# Fitting a nanobody to a RidA family protein

An arginine sits where a helix ends and a loop begins, on a surface that mixes charged side chains with small nonpolar ones. This is our site on the target, a RidA family protein from unclassified Actinomycetota.

Target sequence: MDRRSIRSILAPPPPAAASPGISAGPFVFVSAQLPVDRHGELVGATAAEQAAGALDNLAHQLRSAGLSLDDVVSLEIHLVDQADTAAVDSVLESRFTRPYPAVTLSGVPWVPGAARLQVAAVAQRY

Starting nanobody: DVQLVESGGGLVQPGGSLRLSCAASESVFKYTMVAWYRQGPGEQRELVAVIFSSGSTNYADSVKGRFTISRDNAKNMVYLLMSNLRPEDTAVYYCNRDDKRPWGQGTQVTVSS

Here is the predicted structure of the unmutated complex.
Amino acid sequence: MDRRSIRSILAPPPPAAASPGISAGPFVFVSAQLPVDRHGELVGATAAEQAAGALDNLAHQLRSAGLSLDDVVSLEIHLVDQADTAAVDSVLESRFTRPYPAVTLSGVPWVPGAARLQVAAVAQRY
Amino acid sequence: DVQLVESGGGLVQPGGSLRLSCAASESVFKYTMVAWYRQGPGEQRELVAVIFSSGSTNYADSVKGRFTISRDNAKNMVYLLMSNLRPEDTAVYYCNRDDKRPWGQGTQVTVSS
Repeated sequence: MDRRSIRSILAPPPPAAASPGISAGPFVFVSAQLPVDRHGELVGATAAEQAAGALDNLAHQLRSAGLSLDDVVSLEIHLVDQADTAAVDSVLESRFTRPYPAVTLSGVPWVPGAARLQVAAVAQRY
Repeated sequence: DVQLVESGGGLVQPGGSLRLSCAASESVFKYTMVAWYRQGPGEQRELVAVIFSSGSTNYADSVKGRFTISRDNAKNMVYLLMSNLRPEDTAVYYCNRDDKRPWGQGTQVTVSS
């Protein structure tokens, strides 16, 4: 199975030892996306704003593979403050359509760049 | 599901201006990414402008300085202000949120003398 890196110029560049995403067969694996602009600056002050920003970056990576958020089958969210859960859930509800992806939300001590959250995903081509 | 409807296209002379509108059936543009695309005859659909959930924007090089995307969350509208139009801007223009399918009908812009 041939694997190919994907990337979007609208999203920040990845760390040295990671692909922004990787295509393998019918699946596209997208590395954790931070709520940052293309210059690496944090977008938004609230968890809702940052969830939206991270999902923008996820959508950009998926677009480079010809996919959208509707193609996401698995979504992983790392969240720093449990109190932000309801705000994040609201944003997910606005950005995804039924059927929703499988979602894992986990509390973590920190996220890079002092962000409140990051999101990673697996999408499937059809 | 949310419906997006494009409008405001028409026939305009080179150097002219148009404002395209994208109306949503629900109040959904806050916290979403909205983009304008265009497709000329026999061409692939291309990204023209995007307004991110943050409100920041990005433009294709071919339209920088001439086109402005904006969002009015109170009116549930996204706009594309097109200035100094050229014949190569002739296309069907589509608005889209989050690159989702299906695409709308679009609005025709024709730049001709």

Every structure and every effect on binding here is a computed judgment, not a measurement. Mutations are made in the nanobody, and each design is compared with the parent sequence, the best so far. Numbering is sequential along each chain rather than by an antibody scheme.

## CDR3 and the charged patch

Is the T32S, K100H design affinity-enhancing, affinity-reducing or neutral?

Prediction: Affinity-enhancing, so it becomes the parent sequence. In CDR3, H100 trades lysine's salt bridge with target D70 for a hydrogen bond, still bonds to the target's R95 backbone, and adds packing against target T97. Binder D99 and R101 gain backbone hydrogen bonds to target S68 and D70, respectively. In CDR1, S32 only grazes target R95, where threonine packs. The gain may reflect a better-seated CDR3, but neither mutation is isolated.

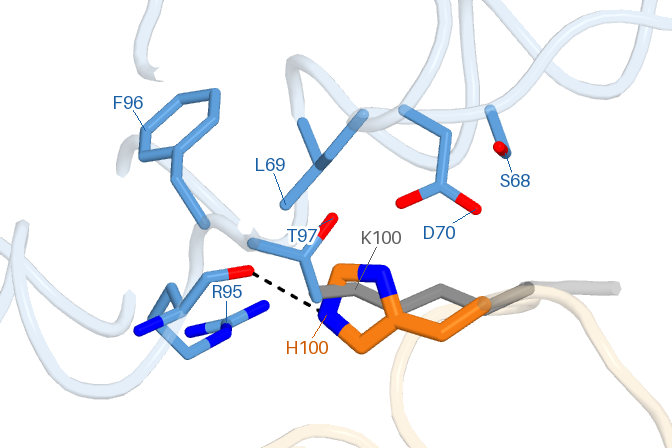
K100H near target D70, R95 and T97, with the old side chain gray, the new one orange and target residues blue. These views use one predicted model apiece and draw its polar contacts as dashes; the text follows the consensus of the predictions, so the two can differ.

Does binding survive Y31A and D98Y intact?

Prediction: No, it weakens sharply, and no reliable pose emerges. In the parent, CDR1's Y31 lies against target A48, E49, A52 and V91, while CDR3's D98 forms a salt bridge with target R95. The mutations remove both the ring and the charge.

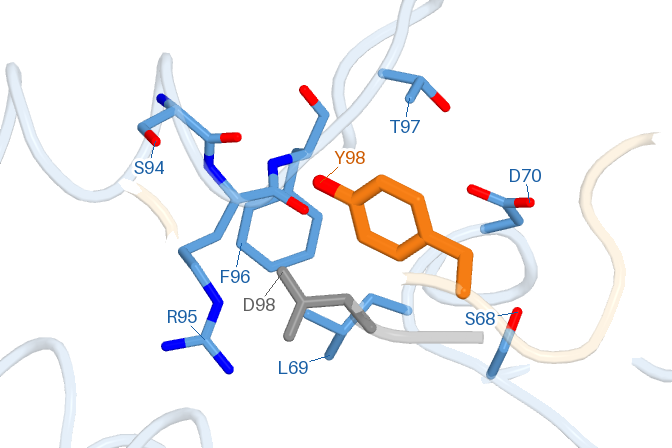
D98Y laid onto the parent's pose, near target L69 and R95.

How does the M33S, D98E design fare?

Prediction: Far worse, with its placement uncertain. Serine lacks the reach of M33, which rests on target H60. Glutamate keeps D98's charge but is longer, so geometry may matter too, though M33S could be responsible.

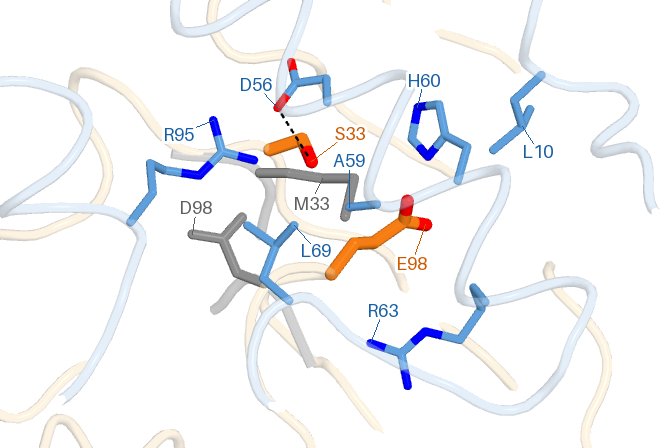
D98E and M33S near target D56, H60 and R95.

Would the nanobody bind better or worse after Y31T and D98Q?

Prediction: Much worse, with no convincing pose. Threonine offers less packing surface than Y31, and neutral glutamine cannot reproduce D98's salt bridge with target R95.

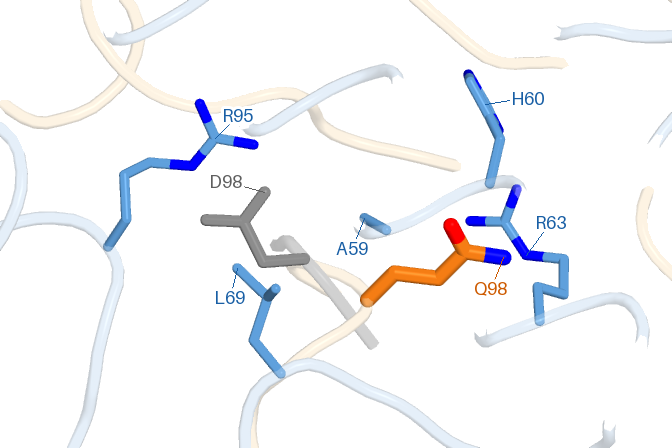
D98Q laid onto the parent's pose, near target L69 and R95.

Consider D99R with H100L. Does the pair raise, lower or preserve binding?

Prediction: It lowers binding greatly, leaving the pose unresolved. Binder D99 pairs with target R63, which an arginine would probably repel. Leucine also lacks H100's side-chain hydrogen bond to target D70.

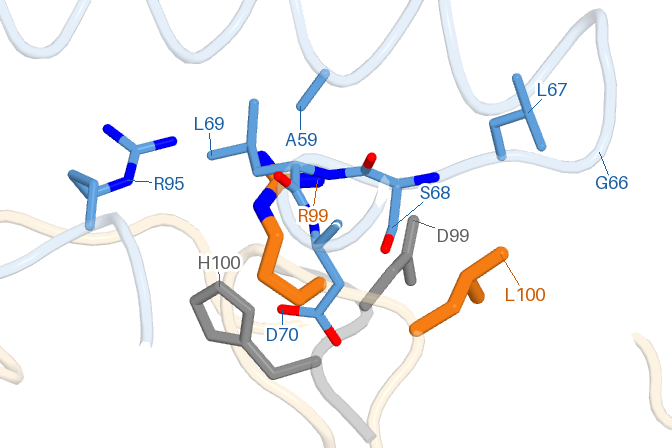
D99R and H100L laid onto the parent's pose, near target S68, D70 and R95.

## The aromatic positions and the end of CDR3

Relative to the parent sequence, would F52Y and H100F raise or lower binding?

Prediction: Lower it, most likely by a lot, and no dependable pose appears. Tyrosine adds a hydroxyl where CDR2's F52 meets target D56 and H60. Phenylalanine keeps a ring at binder position 100 but, like leucine, has no polar group for target D70.

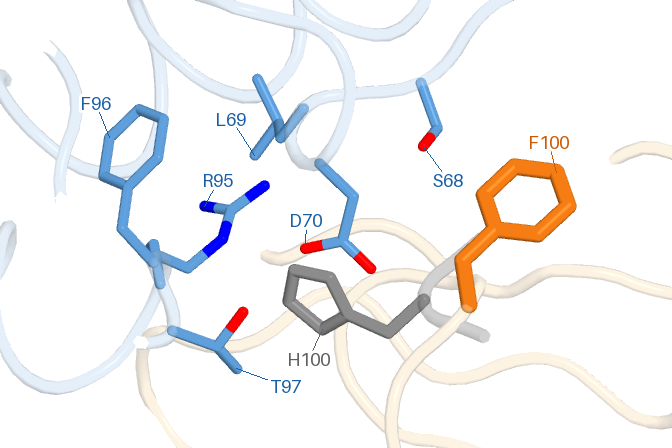
H100F near target D70, R95 and T97.

How would you classify the effect of Y31V and R101H on affinity?

Prediction: Strongly affinity-reducing, without a settled pose. Valine is nonpolar but much shorter than Y31. Histidine, usually neutral, is probably a poor substitute in R101's salt bridge with target D71.

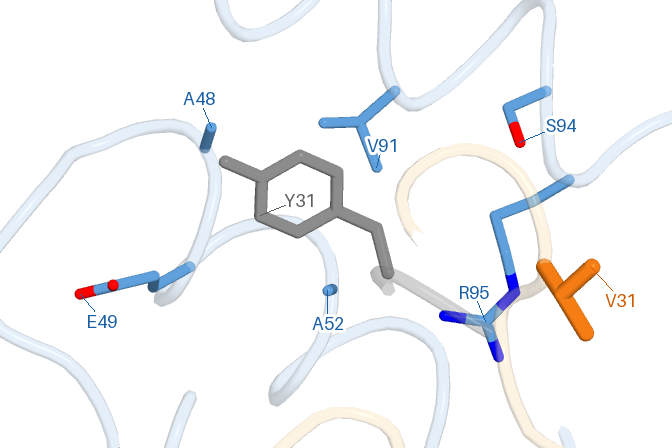
Y31V laid onto the parent's pose, near target A48, E49, A52 and V91.

Does binding come through D98S and R101I intact?

Prediction: No, it weakens severely, and the nanobody cannot be placed reliably. The pair removes the charges that CDR3 presents to target R95 and D71, and either loss could contribute.

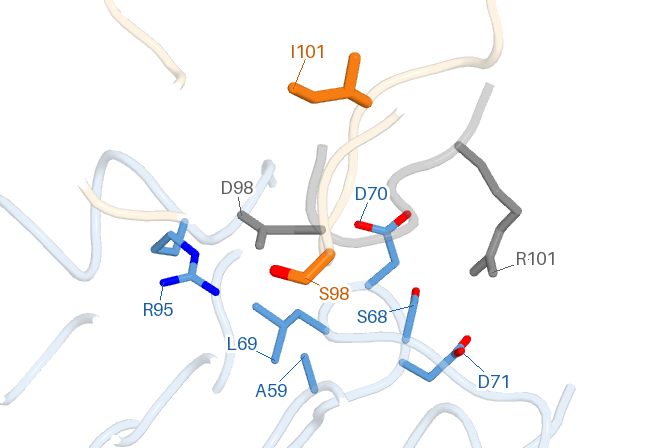
D98S and R101I laid onto the parent's pose, near target D70, D71 and R95.

How does Y31D with R101D compare with the parent sequence?

Prediction: It fares far worse, with no trustworthy pose. In the parent's orientation, one new aspartate would lie near target E49 and the other near target D70 and D71, so repulsion is plausible.

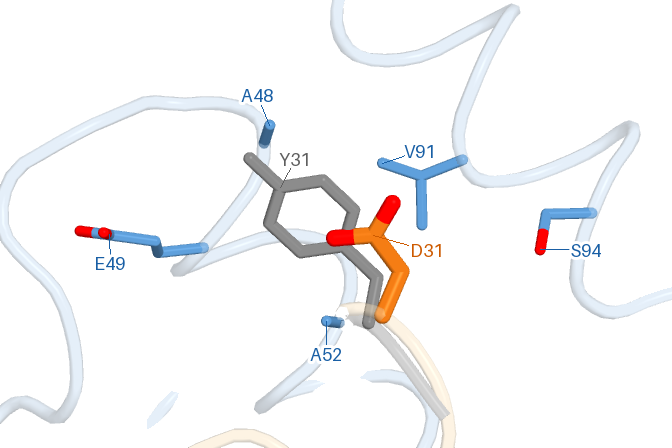
Y31D laid onto the parent's pose, near target E49, A52 and V91.

## CDR1, CDR2 and the helix face

Would binding be better or worse after Y31G and M33S?

Prediction: Worse. G31 keeps the backbone hydrogen bond to target R95 but loses all the tyrosine's packing. S33 leaves target H60 and only brushes D56 and R95. M33S does more harm when paired with D98E, which hints that binder position 98 is sensitive.

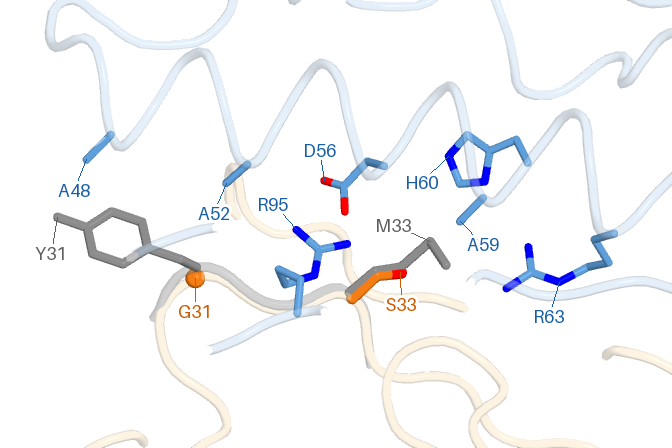
Y31G and M33S near target A52, D56, H60 and R95.

Take Y31D with F52L. Is binding raised, lowered or preserved?

Prediction: Lowered. D31 retains only the backbone bond to target R95. L52 touches target D56 but no longer H60, and binder M33 shifts from target H60 to R63. The decline is milder than when Y31D accompanies R101D, suggesting that the R101 mutation adds to that loss.

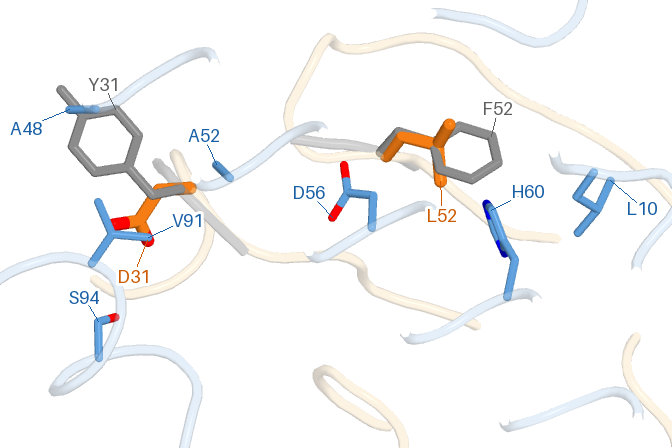
Y31D and F52L near target A48, A52, D56 and H60.

Would you expect F52A and R97K to raise or lower binding?

Prediction: Raise it, most likely by a lot, and this becomes the parent sequence. A52 in the binder gives up the ring's packing and just skims target D56. In CDR3, K97 keeps arginine's hydrogen bond to the target's S94 backbone. Binder N58 gains a hydrogen bond to target R38, and M33 moves from target H60 to R63. Binder D98 loses its packing on target L69 but also its closeness to the like-charged D56. That relief may help, though neither mutation can be credited alone.

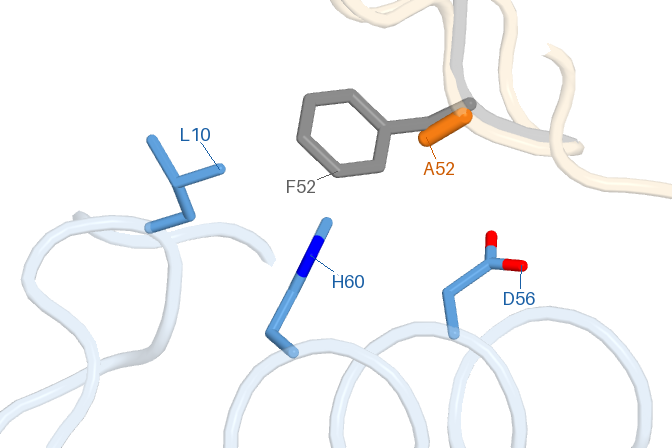
F52A near target L10, D56 and H60.

Are M33L and S53E together affinity-enhancing, affinity-reducing or neutral?

Prediction: Strongly affinity-reducing. L33 packs against target D56 and H60 instead of A59 and R63. CDR2's S53 rests on target A52 and hydrogen-bonds to D56 through both backbone and side chain, whereas E53 holds no stable contact. A longer, acidic residue probably fits badly beside that aspartate.

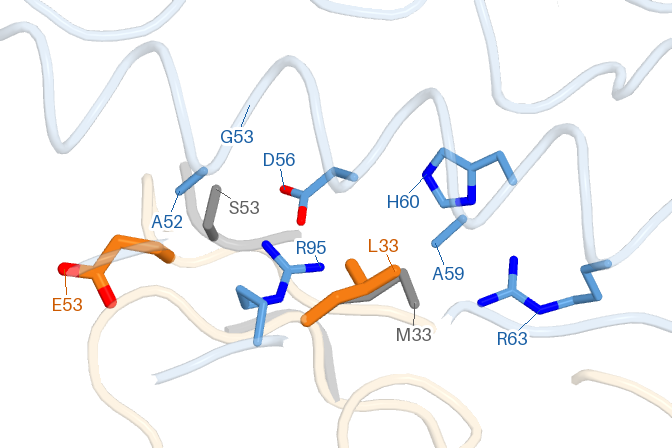
M33L and S53E near target A52, D56, H60 and R63.

Is binding intact after N58A and R101G?

Prediction: No, it weakens. In CDR2, A58 still touches target L10 but cannot hydrogen-bond to R38. G101 loses both the salt bridge with target D71 and the backbone bond to D70. The lost polar contacts probably account for the decline.

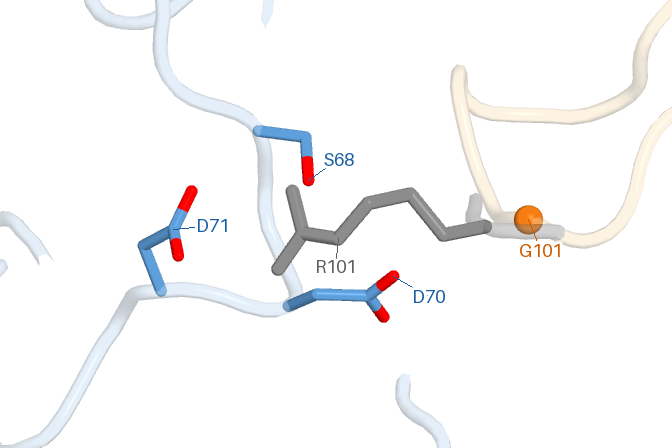
R101G near target S68, D70 and D71.

How does the V28I, A52N design fare?

Prediction: It fares better and becomes the parent sequence. Binder N52 forms a hydrogen bond to target H60 that alanine cannot make, while CDR1 position 28 has no lasting target contact before or after. Binder M33 loses target R63, and N58 loses target R38. The new bond is the likelier explanation, but an indirect effect of I28 remains possible.

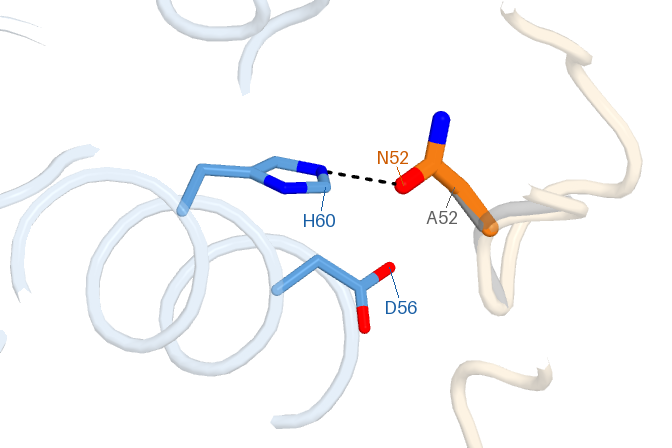
A52N near target D56 and H60.

## Around target R95

Would the nanobody bind better or worse with K97T and D98Y?

Prediction: Much worse. T97 loses lysine's hydrogen bond to the target's S94 backbone. Y98 gives up the salt bridge with target R95 and lies against A59, H60 and R63 instead, while framework Y37 loses its bond to target R63. The new packing apparently cannot compensate.

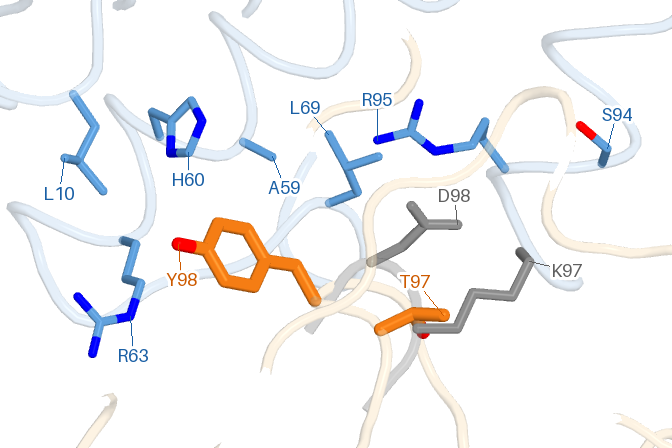
D98Y and K97T near target H60, R63, S94 and R95.

Consider Y31W with D98S. Does binding rise, fall or hold?

Prediction: It falls steeply. W31 keeps most of tyrosine's contacts, exchanging target E49 for S90. S98 offers target R95 only a hydrogen bond in place of a salt bridge and packing. The lost charge is the likelier cause, though tryptophan is not tested alone.

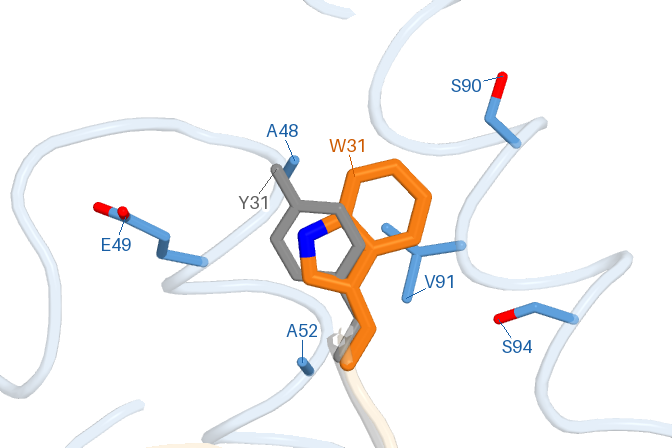
Y31W near target A48, A52, S90 and V91.

## The whole interface

The best design carries V28I, T32S, F52N, R97K and K100H. It is predicted to bind far better than the starting nanobody, with a confidently modelled interface.

Final sequence: DVQLVESGGGLVQPGGSLRLSCAASESIFKYSMVAWYRQGPGEQRELVAVINSSGSTNYADSVKGRFTISRDNAKNMVYLLMSNLRPEDTAVYYCNKDDHRPWGQGTQVTVSS

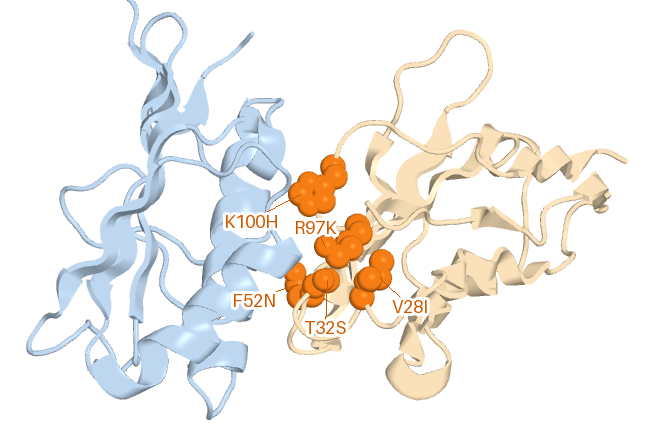
The final complex, with the target pale blue, the nanobody pale orange and side chains that differ from the start as orange spheres.

What does this target want? Mutations come in pairs, so single-position preferences are inferences. The predictions favor a CDR3 that complements the target's charges: D98 for target R95, D99 for target R63 and R101 for target D71. They also favor a polar histidine at binder position 100 beside target D70, and a lysine at 97 reaching the target's S94 backbone.

In CDR1, they favor Y31 over the target's A48, A52 and V91 patch, with flexible M33 against the helix. In CDR2, they favor a compact residue at 52, ideally asparagine for target H60, and small, polar S53 for target D56.

Above all, the predictions argue against replacing D98, since every design that does so fares far worse, even with glutamate. They also discourage shrinking Y31, putting a nonpolar side chain at 100, dropping the positive charge at 101, and placing like charges opposite target D56, R63 or D71.